The target is the mitochondrial ATP synthase subunit gamma (ATPC) of Arabidopsis thaliana.

Target sequence: ISTQVVRNRMKSVKNIQKITKAMKMVAASKLRAVQGRAENSRGLWQPFTALLGDNPSIDVKKSVVVTLSSDKGLCGGINSTVVKVSRALYKLNAGPEKEVQFVIVGEKAKAIMFRDSKNDIVLSVTELNKNPLNYAQVSVLADDILKNVEFDALRIVYNKFHSVVAFLPTVSTVLSPEIIEKESEIGGKLGELDSYEIEGGETKGEILQNLAEFQFSCVMFNAVLENACSEMGARMSAMDSSSRNAGEMLDRLTLTYNRTRQASITTELIEIISGASALEAAK

Starting nanobody, numbered sequentially along the chain: EVQLVESGGGVVQPGRSLRLSCAASGFTFSDYTMFWVRQAPGKGLEWIGSIYYSGSTVYNPSLKSLVTISRDDSTNTLYLQMNSLRAEDTAIYYCARYPKYYSLSGTRESFDVWGKGTLVTVSS

Computed backbone of the complex, before any changes:
Amino acid sequence: ISTQVVRNRMKSVKNIQKITKAMKMVAASKLRAVQGRAENSRGLWQPFTALLGDNPSIDVKKSVVVTLSSDKGLCGGINSTVVKVSRALYKLNAGPEKEVQFVIVGEKAKAIMFRDSKNDIVLSVTELNKNPLNYAQVSVLADDILKNVEFDALRIVYNKFHSVVAFLPTVSTVLSPEIIEKESEIGGKLGELDSYEIEGGETKGEILQNLAEFQFSCVMFNAVLENACSEMGARMSAMDSSSRNAGEMLDRLTLTYNRTRQASITTELIEIISGASALEAAK
Amino acid sequence: EVQLVESGGGVVQPGRSLRLSCAASGFTFSDYTMFWVRQAPGKGLEWIGSIYYSGSTVYNPSLKSLVTISRDDSTNTLYLQMNSLRAEDTAIYYCARYPKYYSLSGTRESFDVWGKGTLVTVSS
């Protein structure tokens, strides 16, 4: 191996190291910008879920799995994890009189699931994170789902952010207003709603519709923020590992370069000494 | 080419019924949620109702008792049945398709394909 080949490879590895280090820093900056918002949004939907329920074991005829993924890769296993959970939910909820469909958010889950689940996908949306996330942007997506997708239960699959080195696959369930109303009539489980004074002439059904839509928007907003944080954290870890691996490879190449260069110098010195020795023997 | 073509409009007397049709071509009609909207002279667009890919319907509450939306997936046709027509129902009626695959960063309409519309005039 020539010293020039080693040097060219060192240059390539050094460039990779610089790029991955820069990508880590960008991901860290993006994580800091969104992490607090994600944590603050966790409490937004909890009172509504307590009132309206998110019973993951409820037996419904039409389940829709909303799979949240990233548009960009290099973020560890966050995308494969949500696809795995989504497929498990499909198996759990599918049956002779039960239908399961997918709503896919993000390019990465779309690419994976288009290969074997395309006929079950009713909606696929990409580039949600192209602009800074805010409630208004996520509300547009939530509204599109509510208007275009028929469901009894929505199962939102995302990666809840725990730390830069950990994310938690999470499923949040939101019930349709029709199912919520039936649960209230049969079991009286929404008796807290009946205790509130209803003003303005709205029916119980209209109020449940509004609350369920708001619950869904809030759950989606939190889920999108959590998944964005997990994406950035996983990308930081992946880029850190890649940068360290590049650094280790650069160290090995530097050692190889020095050894190759030292071997060339040693060969030249041996030729000089051998020549000098031959000259002395001839005397 | 994806197309929606409305038909069945015209002049009709108050109190009568009218059925509009929307012929769809260039896509798998049965996979899409479809809409009827209308625009009265000088006014904005008004959503009439939607019909899901499953056949289930959702209507504008103010129009619920006057309209029925149906679809025939074997003929790729969307229908709007209107009853007890009034002068205020005079409008251009459009069918539209809700998008199934899209990007949030690109140019996006609320509906990705619209028909040219069919004029309904209700006059005594």
């Amino acid at each position: 191996i020539s010293t020039q080949v080693v040097r060219n490879r060192m240059k390539s590895v050094k460039n990779i190291q610089k790029i991955t280090k820069a990508m880590k820093m960008v991901a860290a900056s993006k994580l800091r910008a969104v992490q607090g918002r994600a944590e603050n949004s966790r409490g937004l939907w909890q009172p509504f879920t307590a009132l309206l329920g998110d019973n993951p074991s409820i037996d419904v005829k039409k389940s829709v799995v909303v799979t949240l993924s990233s548009d960009k890769g290099l973020c560890g296993g966050i995308n494969s994890t949500v696809v795995k959970v989504s497929r498990a939910l499909y198996k759990l909820n599918a049956g002779p009189e039960k239908e399961v469909q997918f709503v896919i958010v993000g390019e990465k889950a779309k690419a994976i699931m288009f290969r074997d689940s395309k006929n079950d996908i009713v909606l696929s949306v990409t580039e949600l994170n192209k602009n800074p996330l805010n409630y208004a942007q996520v509300s547009v997506l939530a509204d599109d789902i509510l208007k275009n997708v028929e469901f009894d239960a929505l199962r939102i699959v995302y990666n809840k952010f725990h730390s830069v080195v950990a994310f938690l696959p999470t499923v949040s369930t939101v019930l349709s207003p029709e199912i919520i109303e039936k649960e209230s009539e049969i079991g009286g489980k929404l008796g807290e709603l009946d205790s509130y004074e209803i003003e303005g002439g709205e029916t119980k059904g209209e109020i449940l519709q509004n609350l369920a839509e708001f619950q869904f928007s809030c759950v989606m907003f939190n889920a999108v923020l959590e998944n964005a944080c997990s994406e950035m954290g996983a990308r930081m870890s992946a880029m850190d590992s890649s940068s360290r691996n590049a650094g280790e490879m650069l160290d090995r190449l530097t050692l190889t370069y020095n050894r190759t260069r030292q071997a060339s110098i040693t060969t030249e010195l041996i030729e000089i000494i051998s020549g000098a020795s031959a000259l002395e023997a001839a005397k | 080419e994806v197309q929606l073509v409305e038909s069945g409009g015209g002049v009709v007397q108050p109190g009568r019924s009218l059925r509009l049709s929307c012929a769809a071509s260039g896509f798998t009609f049965s996979d899409y949620t479809m809409f009827w909207v209308r625009q009265a002279p000088g006014k904005g667009l008004e959503w009439i109702g939607s019909i899901y890919y499953s056949g289930s319907t959702v209507y504008n509450p103010s129009l619920k008792s006057l309209v029925t939306i149906s679809r025939d997936d074997s003929t790729n046709t969307l229908y709007l049945q209107m009853n007890s027509l009034r002068a205020e129902d005079t409008a251009i009626y459009y069918c539209a398709r809700y998008p199934k695959y899209y990007s949030l960063s690109g140019t996006r309409e609320s509906f990705d394909v619209w028909g040219k519309g069919t004029l309904v005039t209700v006059s005594s």

All structures and changes in binding described here are computational predictions, not laboratory measurements.

## Candidate 1: Y102T

The mutation Y102T, in CDR3, ranks far worse than the starting design. The binder's Tyr102 lies along a target strand, making backbone hydrogen bonds with Ser124 and Thr126. It also rests against the target's Leu123 and Val125 and hydrogen-bonds to Asp144. With threonine, no reliable binding pose emerges. This short side chain probably can neither cover the hydrophobic pair nor reach the aspartate, and Tyr102 stays.

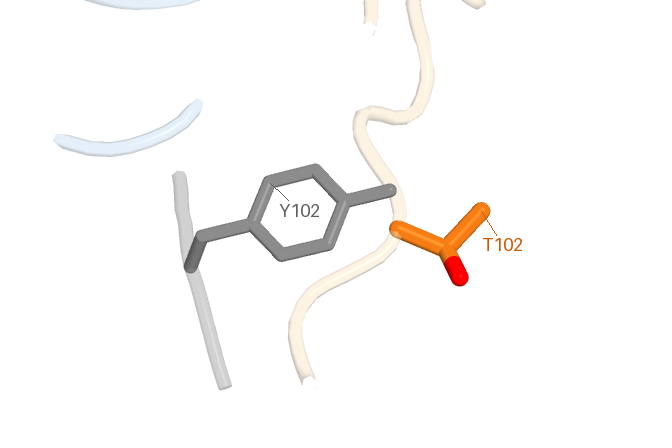
Y102T, with the old binder laid onto the new pose, the old side chain gray and the new one orange; target residues, blue in close-ups, are too distant to be drawn here. Throughout, dashed lines are the polar contacts of just the one model drawn; the text counts only contacts that most of the models share.

## Candidate 2: Y98L and L104T

Making Y98L and L104T together in CDR3 has a strongly negative predicted effect. In the starting design, Tyr98 hydrogen-bonds to the target's Asp144 and leans on Asn148, while the binder's Leu104 meets the target's Val125 and Leu128. The mutant cannot be placed with confidence. Losing the aromatic ring, shrinking a hydrophobic side chain, or both could be responsible. Neither mutation is kept.

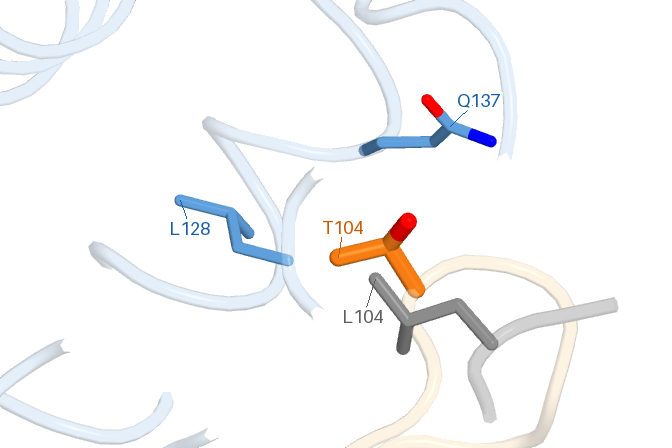
L104T near target Leu128 and Gln137, with the old binder laid onto the new pose.

## Candidate 3: K100F and Y101V

With K100F and Y101V in CDR3, the nanobody is predicted to bind far worse than the starting design. Its Lys100 originally touches the target's Val122 and pairs backbone to backbone with Ser124, and its Tyr101 lies against the target's Phe114 and Ser124. The new pose is too uncertain to interpret. Either mutation might disturb the fit of CDR3 along the strand, and both are dropped.

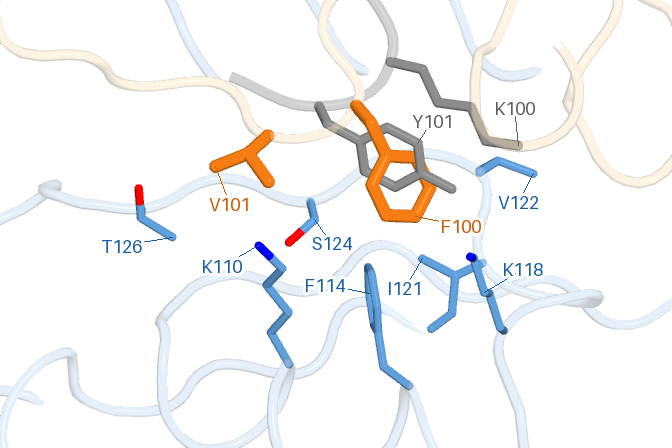
K100F and Y101V, with target residues including Phe114, Val122 and Ser124.

## Candidate 4: S50N and Y98F

S50N in CDR2, combined with Y98F in CDR3, ranks better than the starting design. Ser50 had no stable contact, and Asn50 only grazes the target's Lys147. Phe98 gives up the hydrogen bond to the target's Asp144 but now sits against Leu123, Asp144 and Asn148. Elsewhere, the binder's Phe35 gains contact with target Asn148, and its Tyr52 hydrogen-bonds to the backbone of target Leu146.

The ring at position 98 thus seems able to serve without its hydroxyl, although the gain cannot be assigned to either mutation alone. This becomes the best design so far.

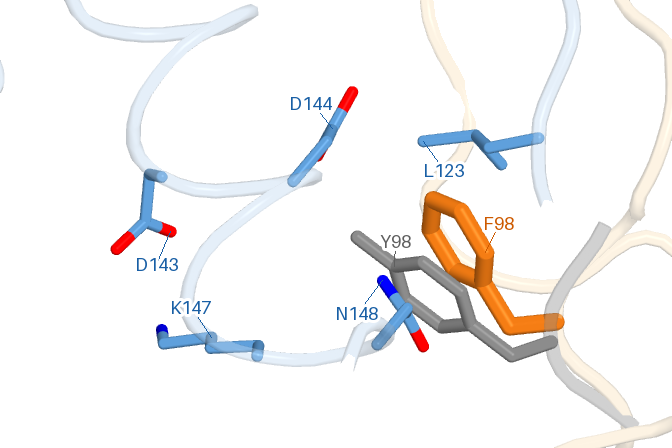
Y98F among target Leu123, Asp143, Asp144, Lys147 and Asn148.

## Candidate 5: Y101I

On its own, Y101I in CDR3 ranks far worse than the best design so far. Tyrosine lay against the target's Phe114 and Ser124, whereas isoleucine yields no dependable pose. Hydrophobicity alone appears insufficient: a flat ring probably fits against Phe114 in a way that a branched aliphatic side chain cannot. The same reasoning could apply to the valine in candidate 3. Tyr101 is retained.

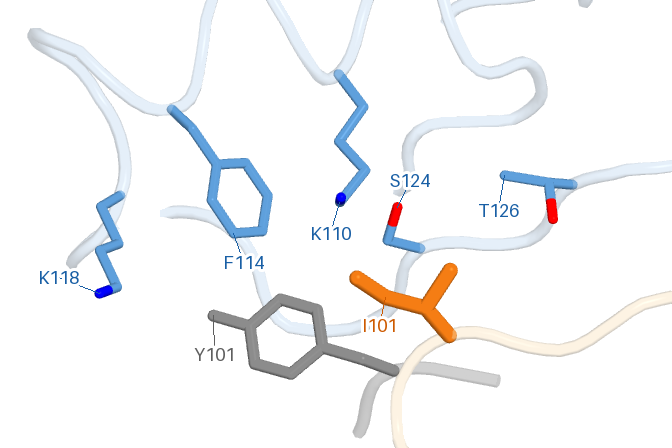
Y101I, with target residues including Phe114 and Ser124.

## Candidate 6: T33S

The predicted effect of T33S, in CDR1, is large and negative. The binder's Thr33 nestles against target Asn148 and hydrogen-bonds to its backbone. Serine keeps the hydroxyl, yet the complex is no longer confidently predicted. Threonine's methyl group may both fill space and hold the hydroxyl in position, so Thr33 stays.

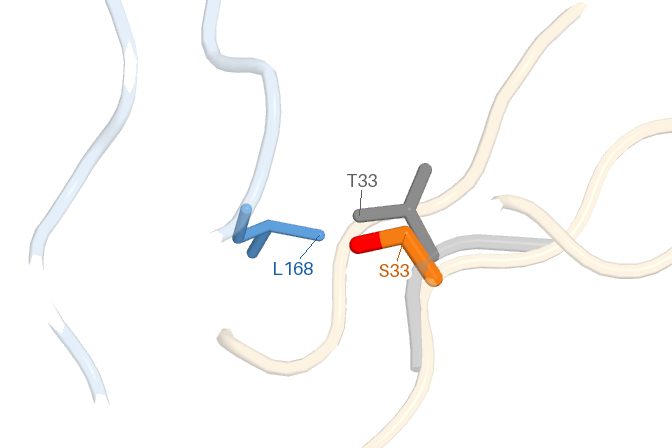
T33S near target Leu168, with the old binder superimposed on the new pose.

## Candidate 7: V58L

V58L, in CDR2, is predicted to bind better than the best design so far. Neither valine nor leucine makes a lasting contact with the target in this comparison, so direct contacts do not explain the result. The binder's Phe35 and framework Trp47 both gain contact with target Lys147, while its Ser103 stops packing against target Glu127. Leucine may act indirectly by adjusting its neighbours. It is carried forward with S50N and Y98F.

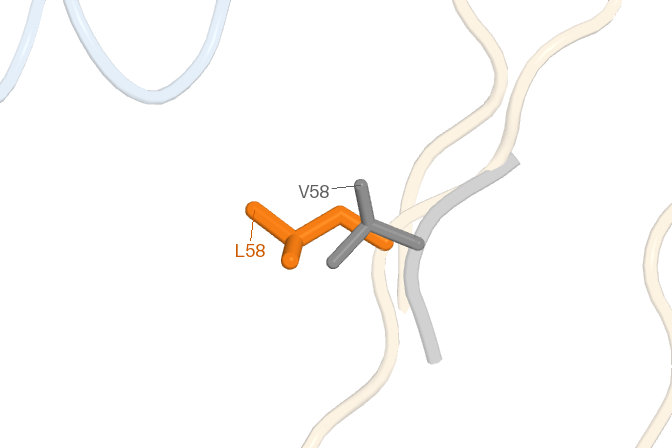
V58L, with no target residue near enough to be drawn.

## Candidate 8: S105N

S105N, in CDR3, leaves the ranking essentially unchanged. Like serine, asparagine hydrogen-bonds to the target's Glu127 and touches Glu127 and Lys130. Nearby, the binder's Ser103 regains packing with Glu127, and its Leu104 trades target Leu128 for Leu141. Either small polar side chain seems adequate here, and the design keeps Ser105.

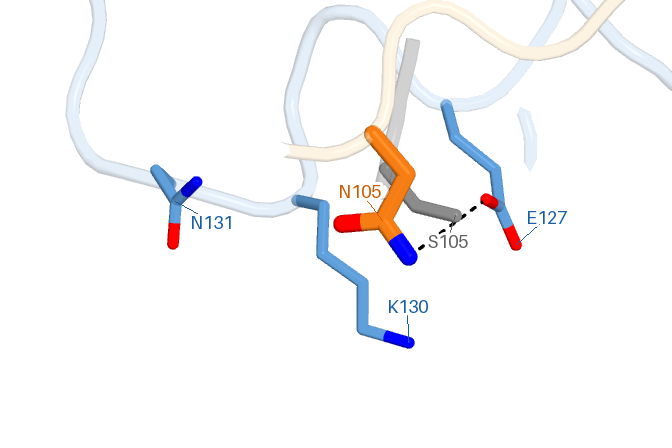
S105N beside target Glu127, Lys130 and Asn131.

## Candidate 9: F35Y and S103L

The pair F35Y in CDR1 and S103L in CDR3 probably ranks worse than the best design so far. Tyr35 adds a hydrogen bond to target Asn148, but both it and the binder's Trp47 lose contact with target Lys147. At position 103, a hydrogen bond to target Glu127 gives way to simple packing.

The binder gains other contacts, including Leu58 with target Lys147 and a salt bridge from Lys64 to target Glu206. These may not offset the losses, but the cause is unclear. Neither mutation is adopted.

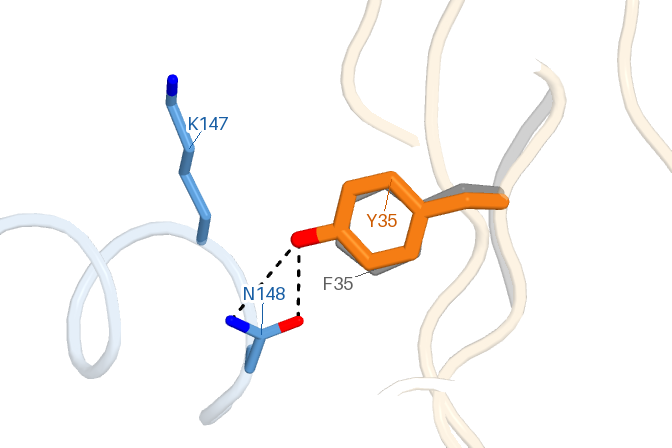
F35Y beside target Lys147 and Asn148.

## Candidate 10: F35Q and R108K

Combining F35Q in CDR1 with R108K in CDR3 has a negative predicted effect. Phe35 rested on the target's Lys147 and Asn148, whereas Gln35 holds no consistent contact. Lys108 forms a salt bridge with target Asp144, which Arg108 made in the starting design but lacks in the best design so far.

Despite a few other gains, the binder's Phe98 loses target Leu123 and Asp144, and its Tyr52 loses Lys147. The lost aromatic packing plausibly outweighs the salt bridge, and the pair is discarded.

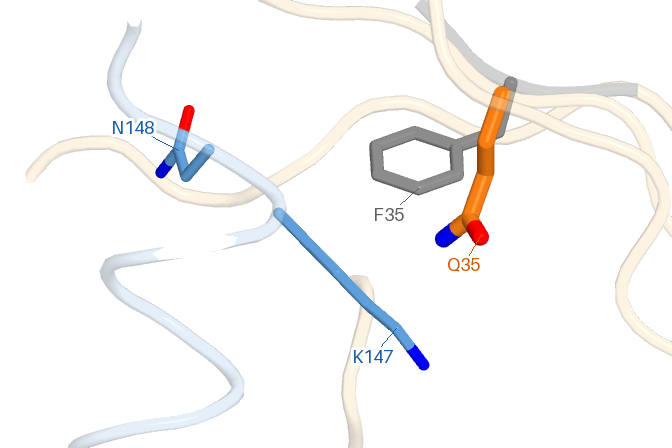
F35Q with target Lys147 and Asn148.

## Candidate 11: F35H and L104W

With F35H in CDR1 and L104W in CDR3, the candidate ranks better than the best design so far. His35 keeps a ring against target Lys147 while hydrogen-bonding to Asn148, a combination that phenylalanine, tyrosine and glutamine did not achieve. Trp104 preserves leucine's contacts with the target's Val125, Thr126 and Leu128, and extends to Gln137, Val140 and Leu141 on a helix. Its larger ring appears to fill this mostly hydrophobic patch more completely.

The binder's Ser103 and Ser105 lose their hydrogen bonds to target Glu127, but Ser103 gains one to target Thr126, and Tyr53 one to target Lys62. Either mutation may account for the improvement, and both are carried forward.

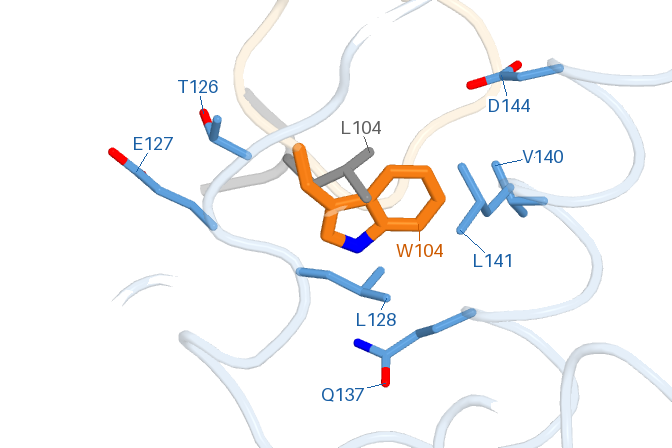
L104W, with target residues including Leu128, Gln137, Val140 and Leu141.

## Candidate 12: F98Q and S103Y

A candidate carrying F98Q and S103Y, both in CDR3, is predicted to bind far worse. Phe98 had lain against the target's Leu123, Asp144 and Asn148, and Ser103 had hydrogen-bonded to target Thr126. No trustworthy pose remains for comparison. Flexible, polar glutamine may be a poor substitute for the ring, or tyrosine may crowd the strand pairing. Both are rejected.

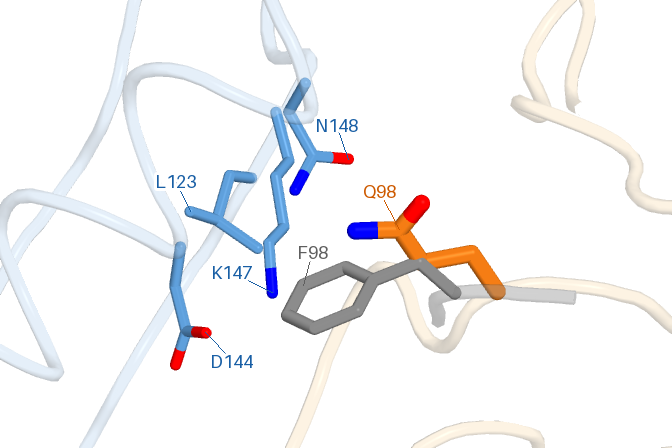
F98Q among target Leu123, Asp144, Lys147 and Asn148.

## Candidate 13: Y52W

Y52W, in CDR2, ranks worse than the best design so far. Both rings cover the target from Lys147 to Glu150, but the hydrogen bond moves from the backbone of Leu146 to that of Asn148. The binder's His35 also loses target Lys147, and its Tyr53 loses the bond to target Lys62. The bulkier ring seems to unsettle its neighbours without reaching additional target residues, so Tyr52 remains.

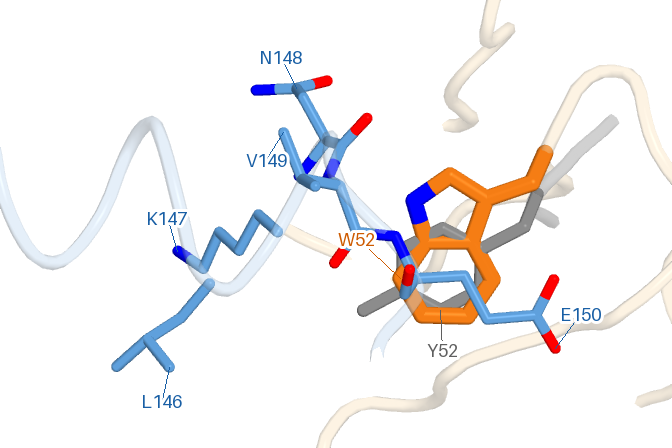
Y52W along the target stretch from Leu146 to Glu150.

## Candidate 14: T33Q and L58Q

For T33Q in CDR1 with L58Q in CDR2, the predicted effect is strongly negative. Gln33 only brushes target Asn148, losing threonine's hydrogen bond to that backbone. Position 58 is in marginal contact before and after.

The binder's Tyr53 and Ser54 find new hydrogen bonds to the target backbone, but its His35 loses target Lys147 and Asn148, and its Trp47 loses Lys147. Given the result of T33S, position 33 is the likelier cause, though this pair cannot establish that. Neither mutation is kept.

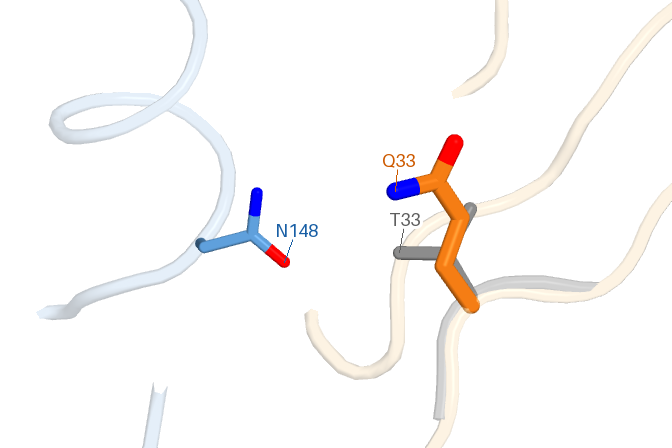
T33Q near target Asn148, with the old binder laid onto the new pose.

## What the predictions favor

The best design overall is candidate 11, which carries F35H, S50N, V58L, Y98F and L104W. It ranks far better than the start, and its interface is predicted with confidence.

Its sequence: EVQLVESGGGVVQPGRSLRLSCAASGFTFSDYTMHWVRQAPGKGLEWIGNIYYSGSTLYNPSLKSLVTISRDDSTNTLYLQMNSLRAEDTAIYYCARFPKYYSWSGTRESFDVWGKGTLVTVSS

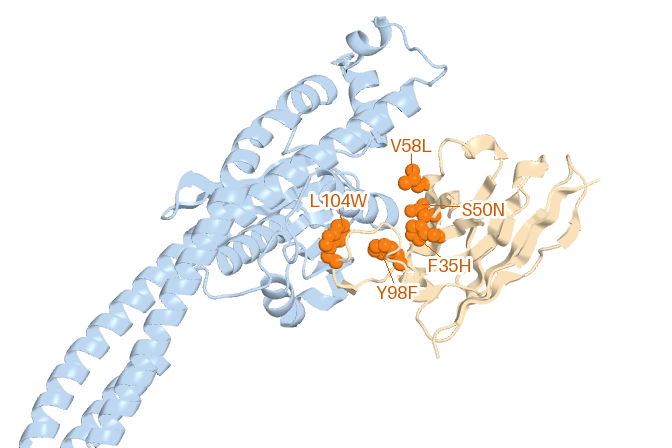
The whole final complex, with the target pale blue, the binder pale orange and the side chains that differ from the start as orange spheres.

The predictions favor a binder that holds two neighbouring regions of the target. At the first, CDR3 pairs its backbone with target Ser124 and Thr126 and surrounds that strand with aromatic side chains. Phe98 meets target Leu123, Tyr101 meets target Phe114, and Tyr102 covers target Leu123 and Val125 while bonding to Asp144. A large hydrophobic residue at 104, tryptophan in the best design, reaches target Val140 and Leu141.

The second region, target Leu146 to Glu150, suits closely fitted rings and hydrogen-bonding groups. The favored binder has threonine at 33, a compact polar ring at 35 and tyrosine at 52. Its Trp47 and Asn50 engage target Lys147, its Ser54 and Ser56 bond to target Glu150, and leucine at 58 seems to help indirectly.

The predictions disfavor replacing the rings at binder positions 101 and 102 with short branched side chains, trimming Thr33 or enlarging Tyr52. Paired mutations suggest, less firmly, avoiding non-aromatic residues at 35 and 98, a long side chain at 33, bulky ones at 103 and a small polar one at 104.